This site on an NlpC/P60 domain-containing protein from Sphingomonadales posed a mixed chemical problem. Flexible, positively charged arginines lay among aromatic rings, aliphatic side chains and exposed loop backbone, so a binder had to cover nonpolar surface without leaving the neighbouring polar groups stripped of water and unpaired.

The target sequence was: MSVVAAAALRAVGTRFRLHGRGADGLDCVGLVALALQAGGHRGVVPTGYALRGGDVAMLDRMLVRVVGAAEPGDVLLMAVGPGQFHLGIRTAGGFVHADAGLRRVVERPGMPPWPLIGVWRMET

The starting design was a minibinder of 63 residues: MDAELMAEAEKRGLRGKTATYEPFTEPPDNREYVLIEFDDGENIVVPASEFEEFVRRYKIRIR

Modelled complex:
């Protein structure tokens, strides 16, 4: 199992908190940062909300853009409305994301129901 | 008001506390929410449509 995917799965149940970056709460950016750091990410992790605005260049600087199918541990950028984007971590059973409506980090089975803008993977 | 929200407020003892708040919109549902940050370090996120009722029910003092 990917270390990144495993860290995302361990975060399931964590309270949703806008600006949250730790065990007392996470948002979608905080979840991705936590999972990448657990996976040994060597560079600067996402700390701002440019990613939710679709800043693909930031992801390209931090990670490797995936050309094929998403695999466990991959970062997913999803289009969820006009100018609105969402982040998640691919897992073997689906994907993990921070859901404000459910007030927590959850795993949803299967591929995301929203259009994928792209998939990124941490360098080995 | 959502039963999970009410249960969380009771479990965490939020009644009567002083707080600030920050409205926000959040993916993936793009709905409006309010982050309520209590002076003792607690916090909770509520749907914007339930914010006024939540504050009134639990007698939260907005500063």
């Amino acid at each position: 199992m990917s270390v990144v995917a495993a860290a995302a799965l361990r975060a399931v149940g964590t309270r949703f908190r806008l600006h949250g970056r730790g065990a007392d709460g996470l948002d979608c950016v905080g979840l991705v940062a936590l999972a990448l750091q657990a996976g040994g990410h060597r560079g600067v992790v996402p700390t701002g909300y440019a990613l939710r605005g679709g800043d693909v260049a930031m992801l390209d600087r931090m990670l490797v853009r995936v050309v094929g199918a998403a695999e466990p541990g991959d970062v997913l950028l999803m289009a969820v409305g006009p100018g609105q984007f969402h982040l998640g971590i691919r897992t073997a059973g689906g994907f993990v994301h921070a859901d404000a409506g459910l007030r927590r980090v959850v795993e949803r089975p299967g591929m995301p129901p929203w259009p994928l803008i792209g998939v990124w993977r941490m360098e080995t | 008001m959502d039963a999970e929200l009410m249960a969380e407020a009771e479990k965490r003892g939020l009644r009567g506390k002083t707080a600030t708040y920050e409205p926000f919109t959040e993916p993936p549902d793009n709905r409006e929410y309010v982050l309520i940050e209590f002076d003792d370090g607690e916090n909770i996120v509520v749907p914007a449509s339930e914010f006024e009722e939540f504050v009134r029910r639990y007698k939260i003092r907005i500063r």

It met the target through its first helix, three strands and the loop after the first strand. All structures and effects described here came from computation, and none from experiment. Each mutant was made from the best design so far and compared with it.

## Asn43 to Glu

Asn43 to Glu, in the binder's third strand, was predicted to disfavor binding. Asn43 had rested against target Arg17, and a carboxylate might seem a natural partner for that arginine. The mutant could not be placed reliably on the target, however, so no new contacts explained the loss.

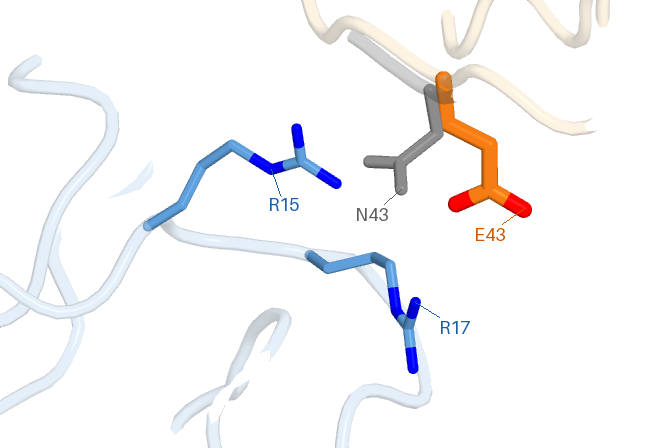
Asn43 to Glu near target Arg15 and Arg17, with the old side chain gray, the new one orange and target residues blue. Here and below, any dashes link polar atoms that lie close in one sampled model; only those that persist from model to model count as bonds in the text.

## Arg12 to Lys and Glu26 to Gln

With Arg12 to Lys and Glu26 to Gln, the binder was predicted to bind more weakly than the starting design. Arg12, in the helix, had lain against the like-charged target Arg15. Glu26, in the first strand, had touched target Phe16 and Ala100 and formed a salt bridge with Arg52. The mutant's pose was uncertain, and the two effects could not be separated.

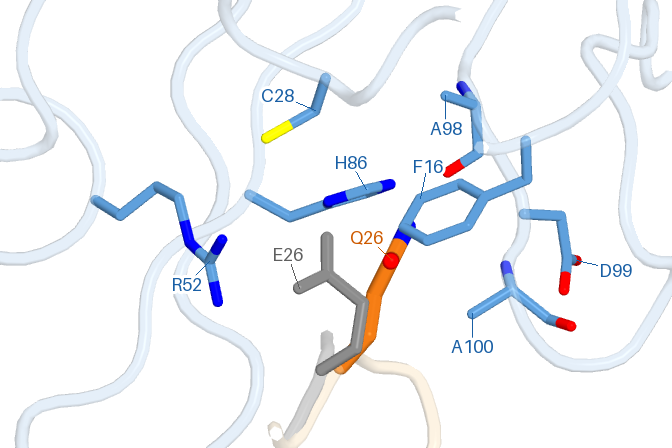
Glu26 to Gln, laid onto the earlier design's pose, near target Phe16, Arg52 and Ala100.

## Pro27 to Met and Tyr33 to Met

In the mutant combining Pro27 to Met and Tyr33 to Met, predicted recognition of the target was poorer. The loop proline had fitted against target Arg52, Phe85 and His86, while Tyr33, in the second strand, had covered target Ala100 and Gly101 and hydrogen bonded to the Gly101 backbone. No dependable complex emerged. Flexible methionines may have been poor replacements for rigid rings, though either could have been responsible.

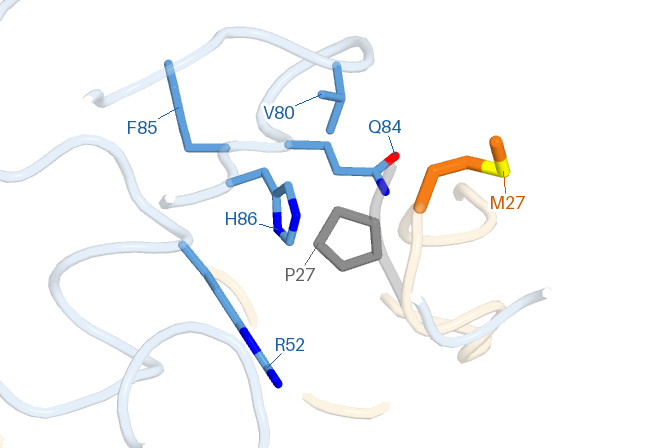
Pro27 to Met near target Arg52, Phe85 and His86.

## Glu22 to Arg

Glu22 to Arg, in the first strand, disfavored binding in the model. The glutamate had hydrogen bonded to target His19, and the mutant had no well-defined pose. Arginine probably suited the position less because it replaced an acceptor with a donor and brought positive charge toward an arginine-rich surface.

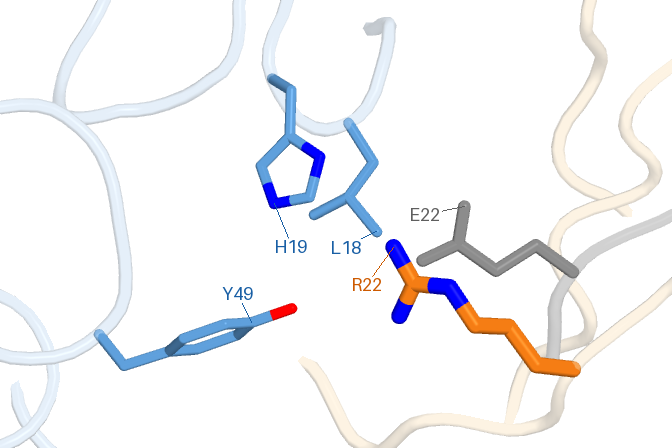
Glu22 to Arg near target Leu18, His19 and Tyr49.

## Glu26 to Asn

The binder carrying Glu26 to Asn was expected to bind more weakly than the starting design. The substitution shortened and neutralized a side chain that had reached target Phe16, Ala100 and Arg52. Without a trustworthy structure, it was unclear whether the cost came from losing those contacts or from accommodating the amide.

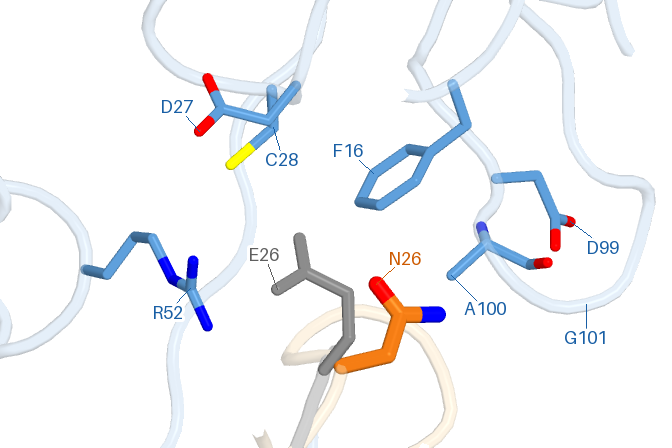
Glu26 to Asn, laid onto the earlier design's pose, near target Phe16, Arg52 and Ala100.

## Ala9 to Val and Pro28 to Gln

With Ala9 to Val and Pro28 to Gln, computed recognition was poorer, and the binder's placement became uncertain. Ala9, in the helix, had made no lasting contact, whereas the loop residue Pro28 had nestled among target Val80, His86, His97 and Trp114. Putting a flexible polar chain among those rings seemed the likelier cause, although valine is also less comfortable in a helix than alanine.

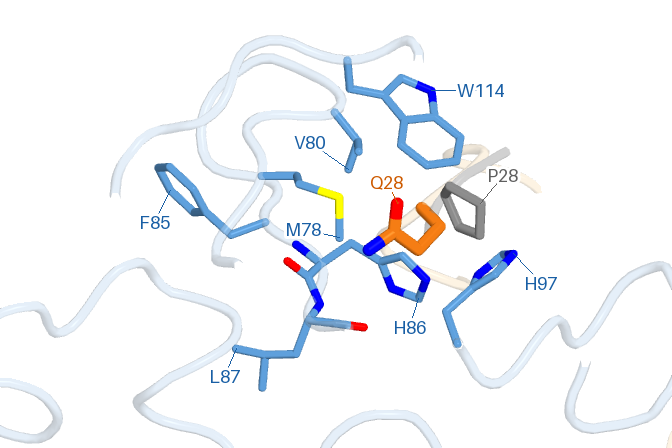
Pro28 to Gln, laid onto the earlier design's pose, near target Val80, His86, His97 and Trp114.

## Glu4 to Arg and Arg12 to Leu

Glu4 to Arg and Arg12 to Leu, both in the helix, were predicted to favor binding greatly. Leu12 only grazed target Arg15, ending the close approach of two positive charges. Binder Glu8 now lay against that arginine, and binder Asn43 gained hydrogen bonds with target Arg15 and Arg17.

Position 4 looked less attractive, exchanging a salt bridge with target Arg103 for a place near the like-charged Arg104. Binder Asp2 also lost its bridge to Arg103, and binder Phe24 and Tyr33 lost some packing. Relief around Arg15 plausibly outweighed these costs, but neither substitution was tested alone. Both were carried forward in the new best design so far.

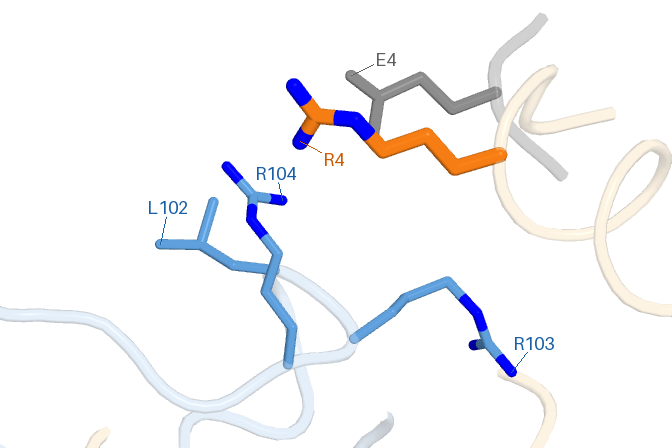
Glu4 to Arg near target Leu102, Arg103 and Arg104.

## Leu35 to Tyr

With Leu35 to Tyr, the binder was predicted to bind far more weakly than the best design so far. Leu35, in the second strand, had leaned on target Leu18. The larger, rigid ring may have lacked room there, although there was no reliable pose in which to check.

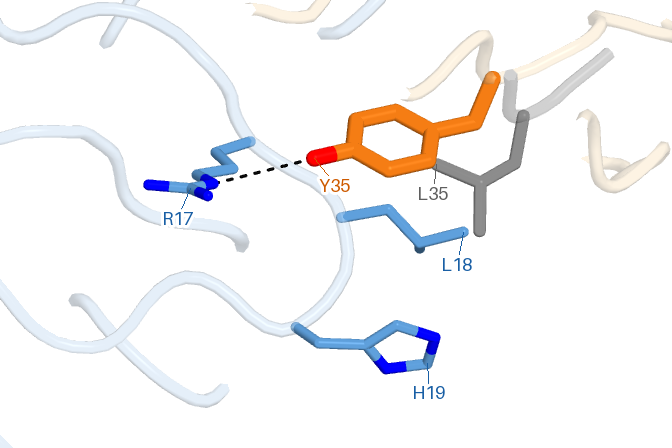
Leu35 to Tyr near target Arg17, Leu18 and His19.

## Leu5 to Lys and Val46 to Leu

In the mutant with Leu5 to Lys and Val46 to Leu, modelled recognition was much poorer, with no convincing docked arrangement. Leu5 had supported target Arg103 from the helix, while Val46, in the third strand, had only brushed it. Lysine could have repelled the arginine, but a disturbance from the larger residue at 46 could not be excluded.

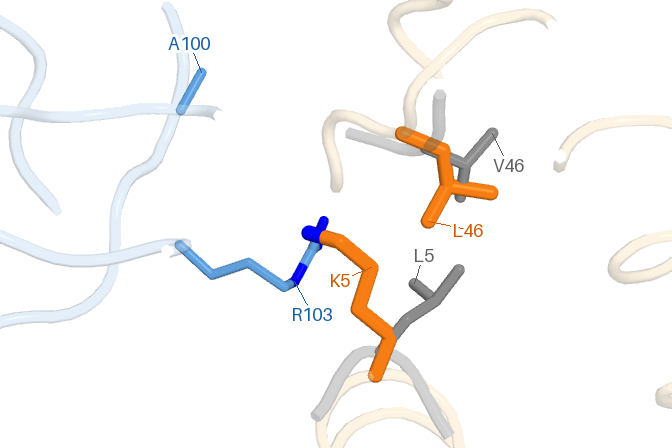
Leu5 to Lys and Val46 to Leu, laid onto the earlier design's pose, near target Ala100 and Arg103.

## Leu5 to Phe

Leu5 to Phe, in the helix, strongly disfavored predicted binding. Aromatic rings often stack well on arginine, yet replacing the leucine beside target Arg103 left the complex unresolved. This suggested that leucine's size and shape mattered, and that being nonpolar was not enough.

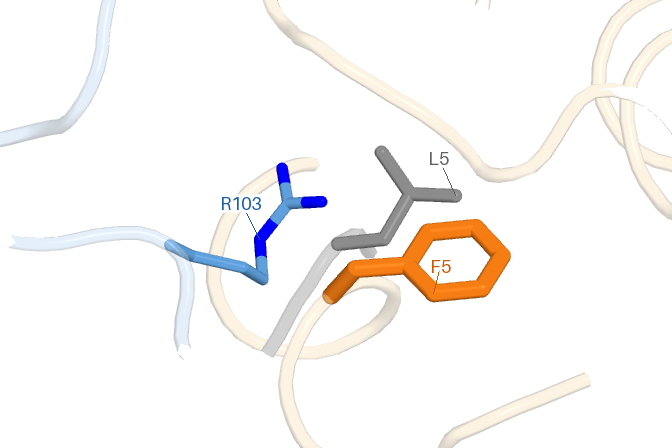
Leu5 to Phe near target Arg103.

## Glu26 to Asp

The Glu26 to Asp binder was computed to bind far more weakly than the best design so far, and could not be positioned with confidence. Keeping the charge that had paired with target Arg52 was evidently insufficient. The shorter chain may have held its carboxylate near target Phe16 and Ala100 without reaching the arginine.

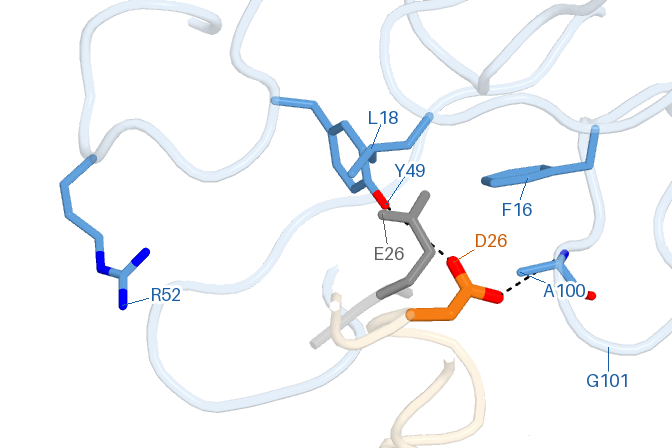
Glu26 to Asp near target Phe16, Arg52 and Ala100.

## Glu8 to Trp

In the Glu8 to Trp mutant, predicted recognition was much poorer. From the helix, Glu8 had formed salt bridges with target Arg15 and Arg103. The new geometry was uncertain, but a bulky neutral indole presumably could not replace an acid shared between positive charges.

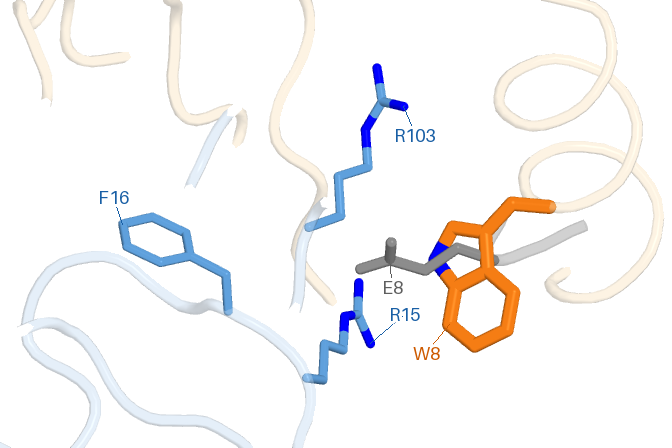
Glu8 to Trp near target Arg15, Phe16 and Arg103.

## Glu42 to Asp

Glu42 to Asp, in the third strand, had an essentially neutral influence on predicted binding. Aspartate kept the salt bridges with target Arg15 and Arg17, whose flexibility probably absorbed the shortening. Binder Asn43 lost contact with Arg17, while binder Arg4 settled against target Leu102. The substitution was not kept.

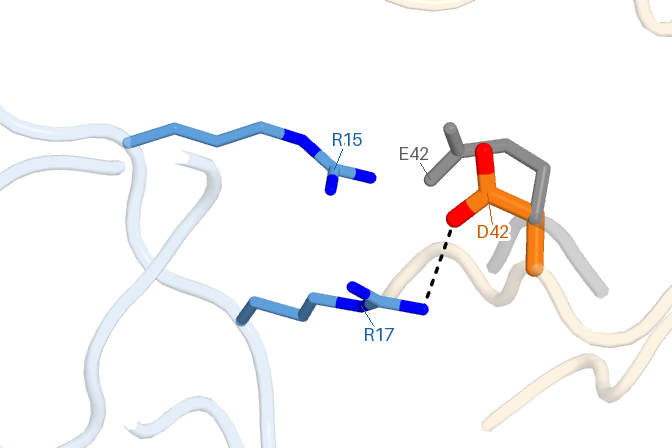
Glu42 to Asp near target Arg15 and Arg17.

## Leu35 to Asp

With Leu35 to Asp, the binder was predicted to bind more strongly than the best design so far. Aspartate preserved the contact with target Leu18 and added a hydrogen bond to its backbone. Binder Glu22 now touched Leu18 and regained its bond to target His19, and binder Phe24 returned to target Phe16. A like-charge approach between binder Asp29 and target Asp99 disappeared, as did the packing of binder Glu8 against target Arg15.

A compact acceptor apparently suited this exposed loop backbone better than leucine or tyrosine. Asp35 was carried forward.

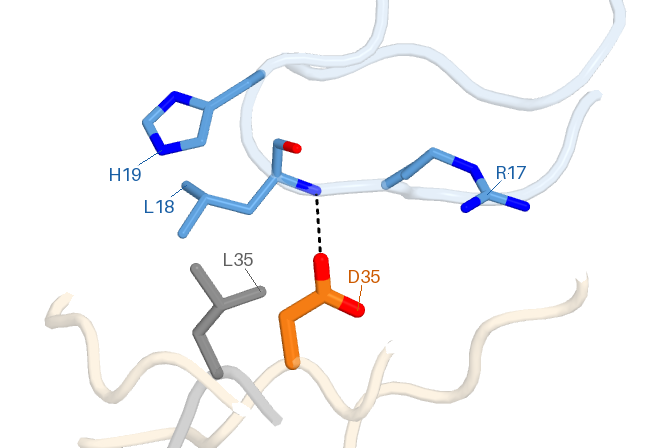
Leu35 to Asp near target Arg17, Leu18 and His19.

## Thr25 to Val

In the Thr25 to Val mutant, modelled recognition was better. By this stage the threonine only skimmed target Arg52, and valine restored a hydrogen bond from the binder's backbone that the starting design had made. The side chain's role was presumably indirect, perhaps through valine's preference for a strand conformation. Val25 joined the best design so far.

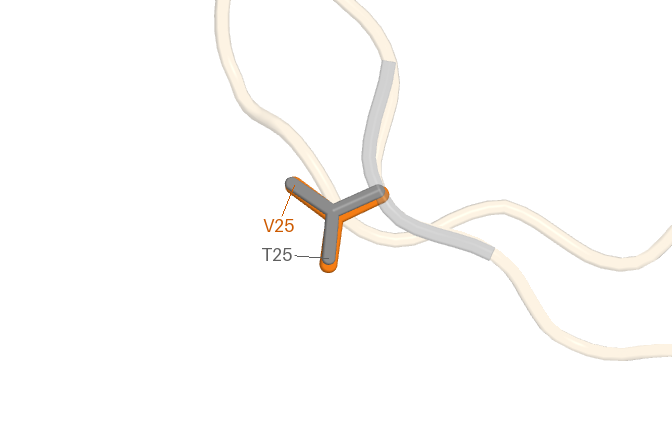
Thr25 to Val, with no target residue close enough to be drawn.

## Lys11 to Ala

Lys11 to Ala, in the helix, made little difference to computed binding and was not retained. Neither side chain engaged the target steadily. The backbone bond from binder Val25 to target Arg52 vanished without evident cost, which cautioned against crediting the previous gain to that bond alone.

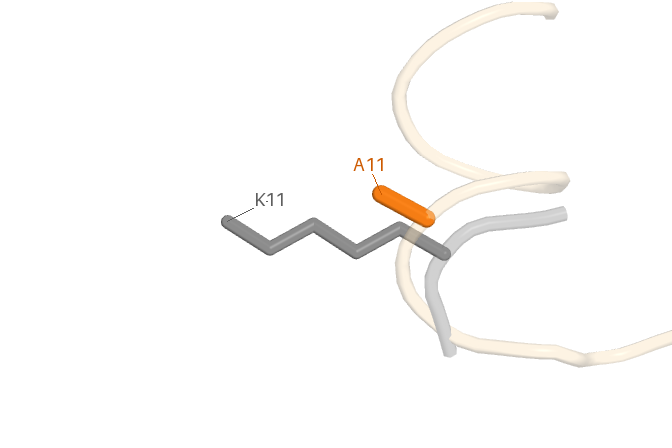
Lys11 to Ala, with no target residue close enough to be drawn.

## Arg4 to Glu and Asn43 to Glu

The binder with Arg4 to Glu and Asn43 to Glu was expected to bind far more weakly than the best design so far. Position 4 made only glancing contacts before and after. Asn43, however, had hydrogen bonded to target Arg15, Arg17 and the Phe16 backbone, and Glu43 exchanged that network for a salt bridge with Arg17. Binder Glu37 and Gly41 lost their own bonds to Arg17, and binder Asp35 lost its bond to the target Leu18 backbone.

The new acid seemed to compete for an arginine that already had partners. That agreed with the earlier result for Asn43 to Glu alone, though position 4 may have contributed.

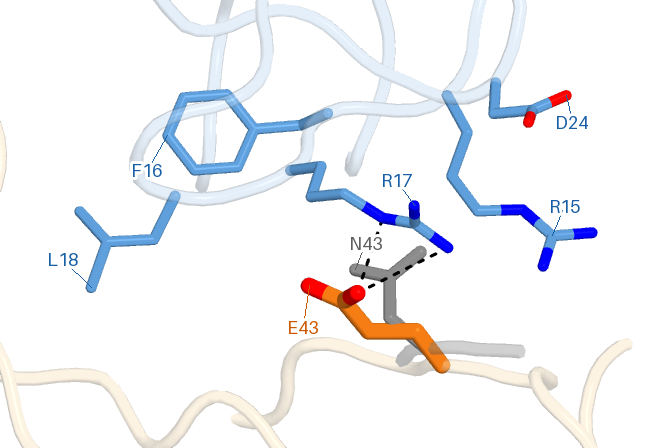
Asn43 to Glu near target Arg15, Phe16, Arg17 and Leu18.

## Glu26 to Ser and Pro47 to Leu

With Glu26 to Ser and Pro47 to Leu, predicted recognition was better, and both substitutions were kept. The contacts did not explain the gain. Ser26 only brushed target Phe16 and Ala100 and gave up the salt bridge with Arg52, from which binder Val25 and Pro27 also disengaged. Binder Glu8 lost its bridge to target Arg103, and position 47 had no stable target contact in either form.

Serine may have been easier to accommodate than the other replacements at 26, or removing proline may have relaxed the third strand. In this combination, at least, the Arg52 salt bridge was dispensable.

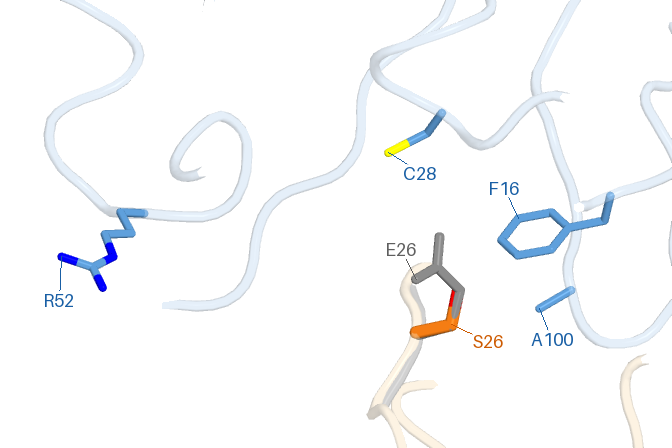
Glu26 to Ser near target Phe16, Cys28, Arg52 and Ala100.

## What the predictions favored

That last mutant was the best design overall, with far better predicted binding than the start. It carried Glu4 to Arg, Arg12 to Leu, Thr25 to Val, Glu26 to Ser, Leu35 to Asp and Pro47 to Leu.

Its sequence was: MDARLMAEAEKLGLRGKTATYEPFVSPPDNREYVDIEFDDGENIVVLASEFEEFVRRYKIRIR

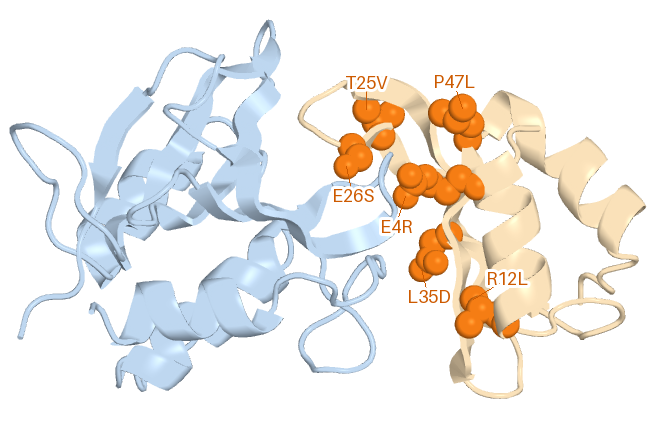
The final complex, with the target pale blue, the binder pale orange and the side chains that differ from the start as orange spheres.

Along the target loop from Arg15 to His19, the predictions favored well-placed polar groups on the binder: a short acid at 35 for the backbone, glutamate at 22 for the histidine, either acid at 42 for the arginines, and a neutral amide at 43. Binder Glu37 also paired with Arg17, while binder Phe24 and Val45 covered Phe16, although those positions were never varied.

Elsewhere, the models favored leucine at 5 against target Arg103, glutamate over tryptophan at 8, and valine over threonine at 25. Evidence from paired substitutions, and therefore less certain, supported keeping binder Pro27 and Pro28 against the target's Phe85, His86, His97 and Trp114, and binder Tyr33 over target Ala100 and Gly101. It likewise supported an uncharged residue at 12 alongside Arg4, and serine at 26 alongside Leu47.

The changes to avoid were bulky aromatics at binder positions 5, 8 and 35, arginine at 22, aspartate or asparagine at 26, and glutamate at 43. Despite the target's many arginines, added negative charge improved predicted binding only where it found a specific partner without displacing existing bonds.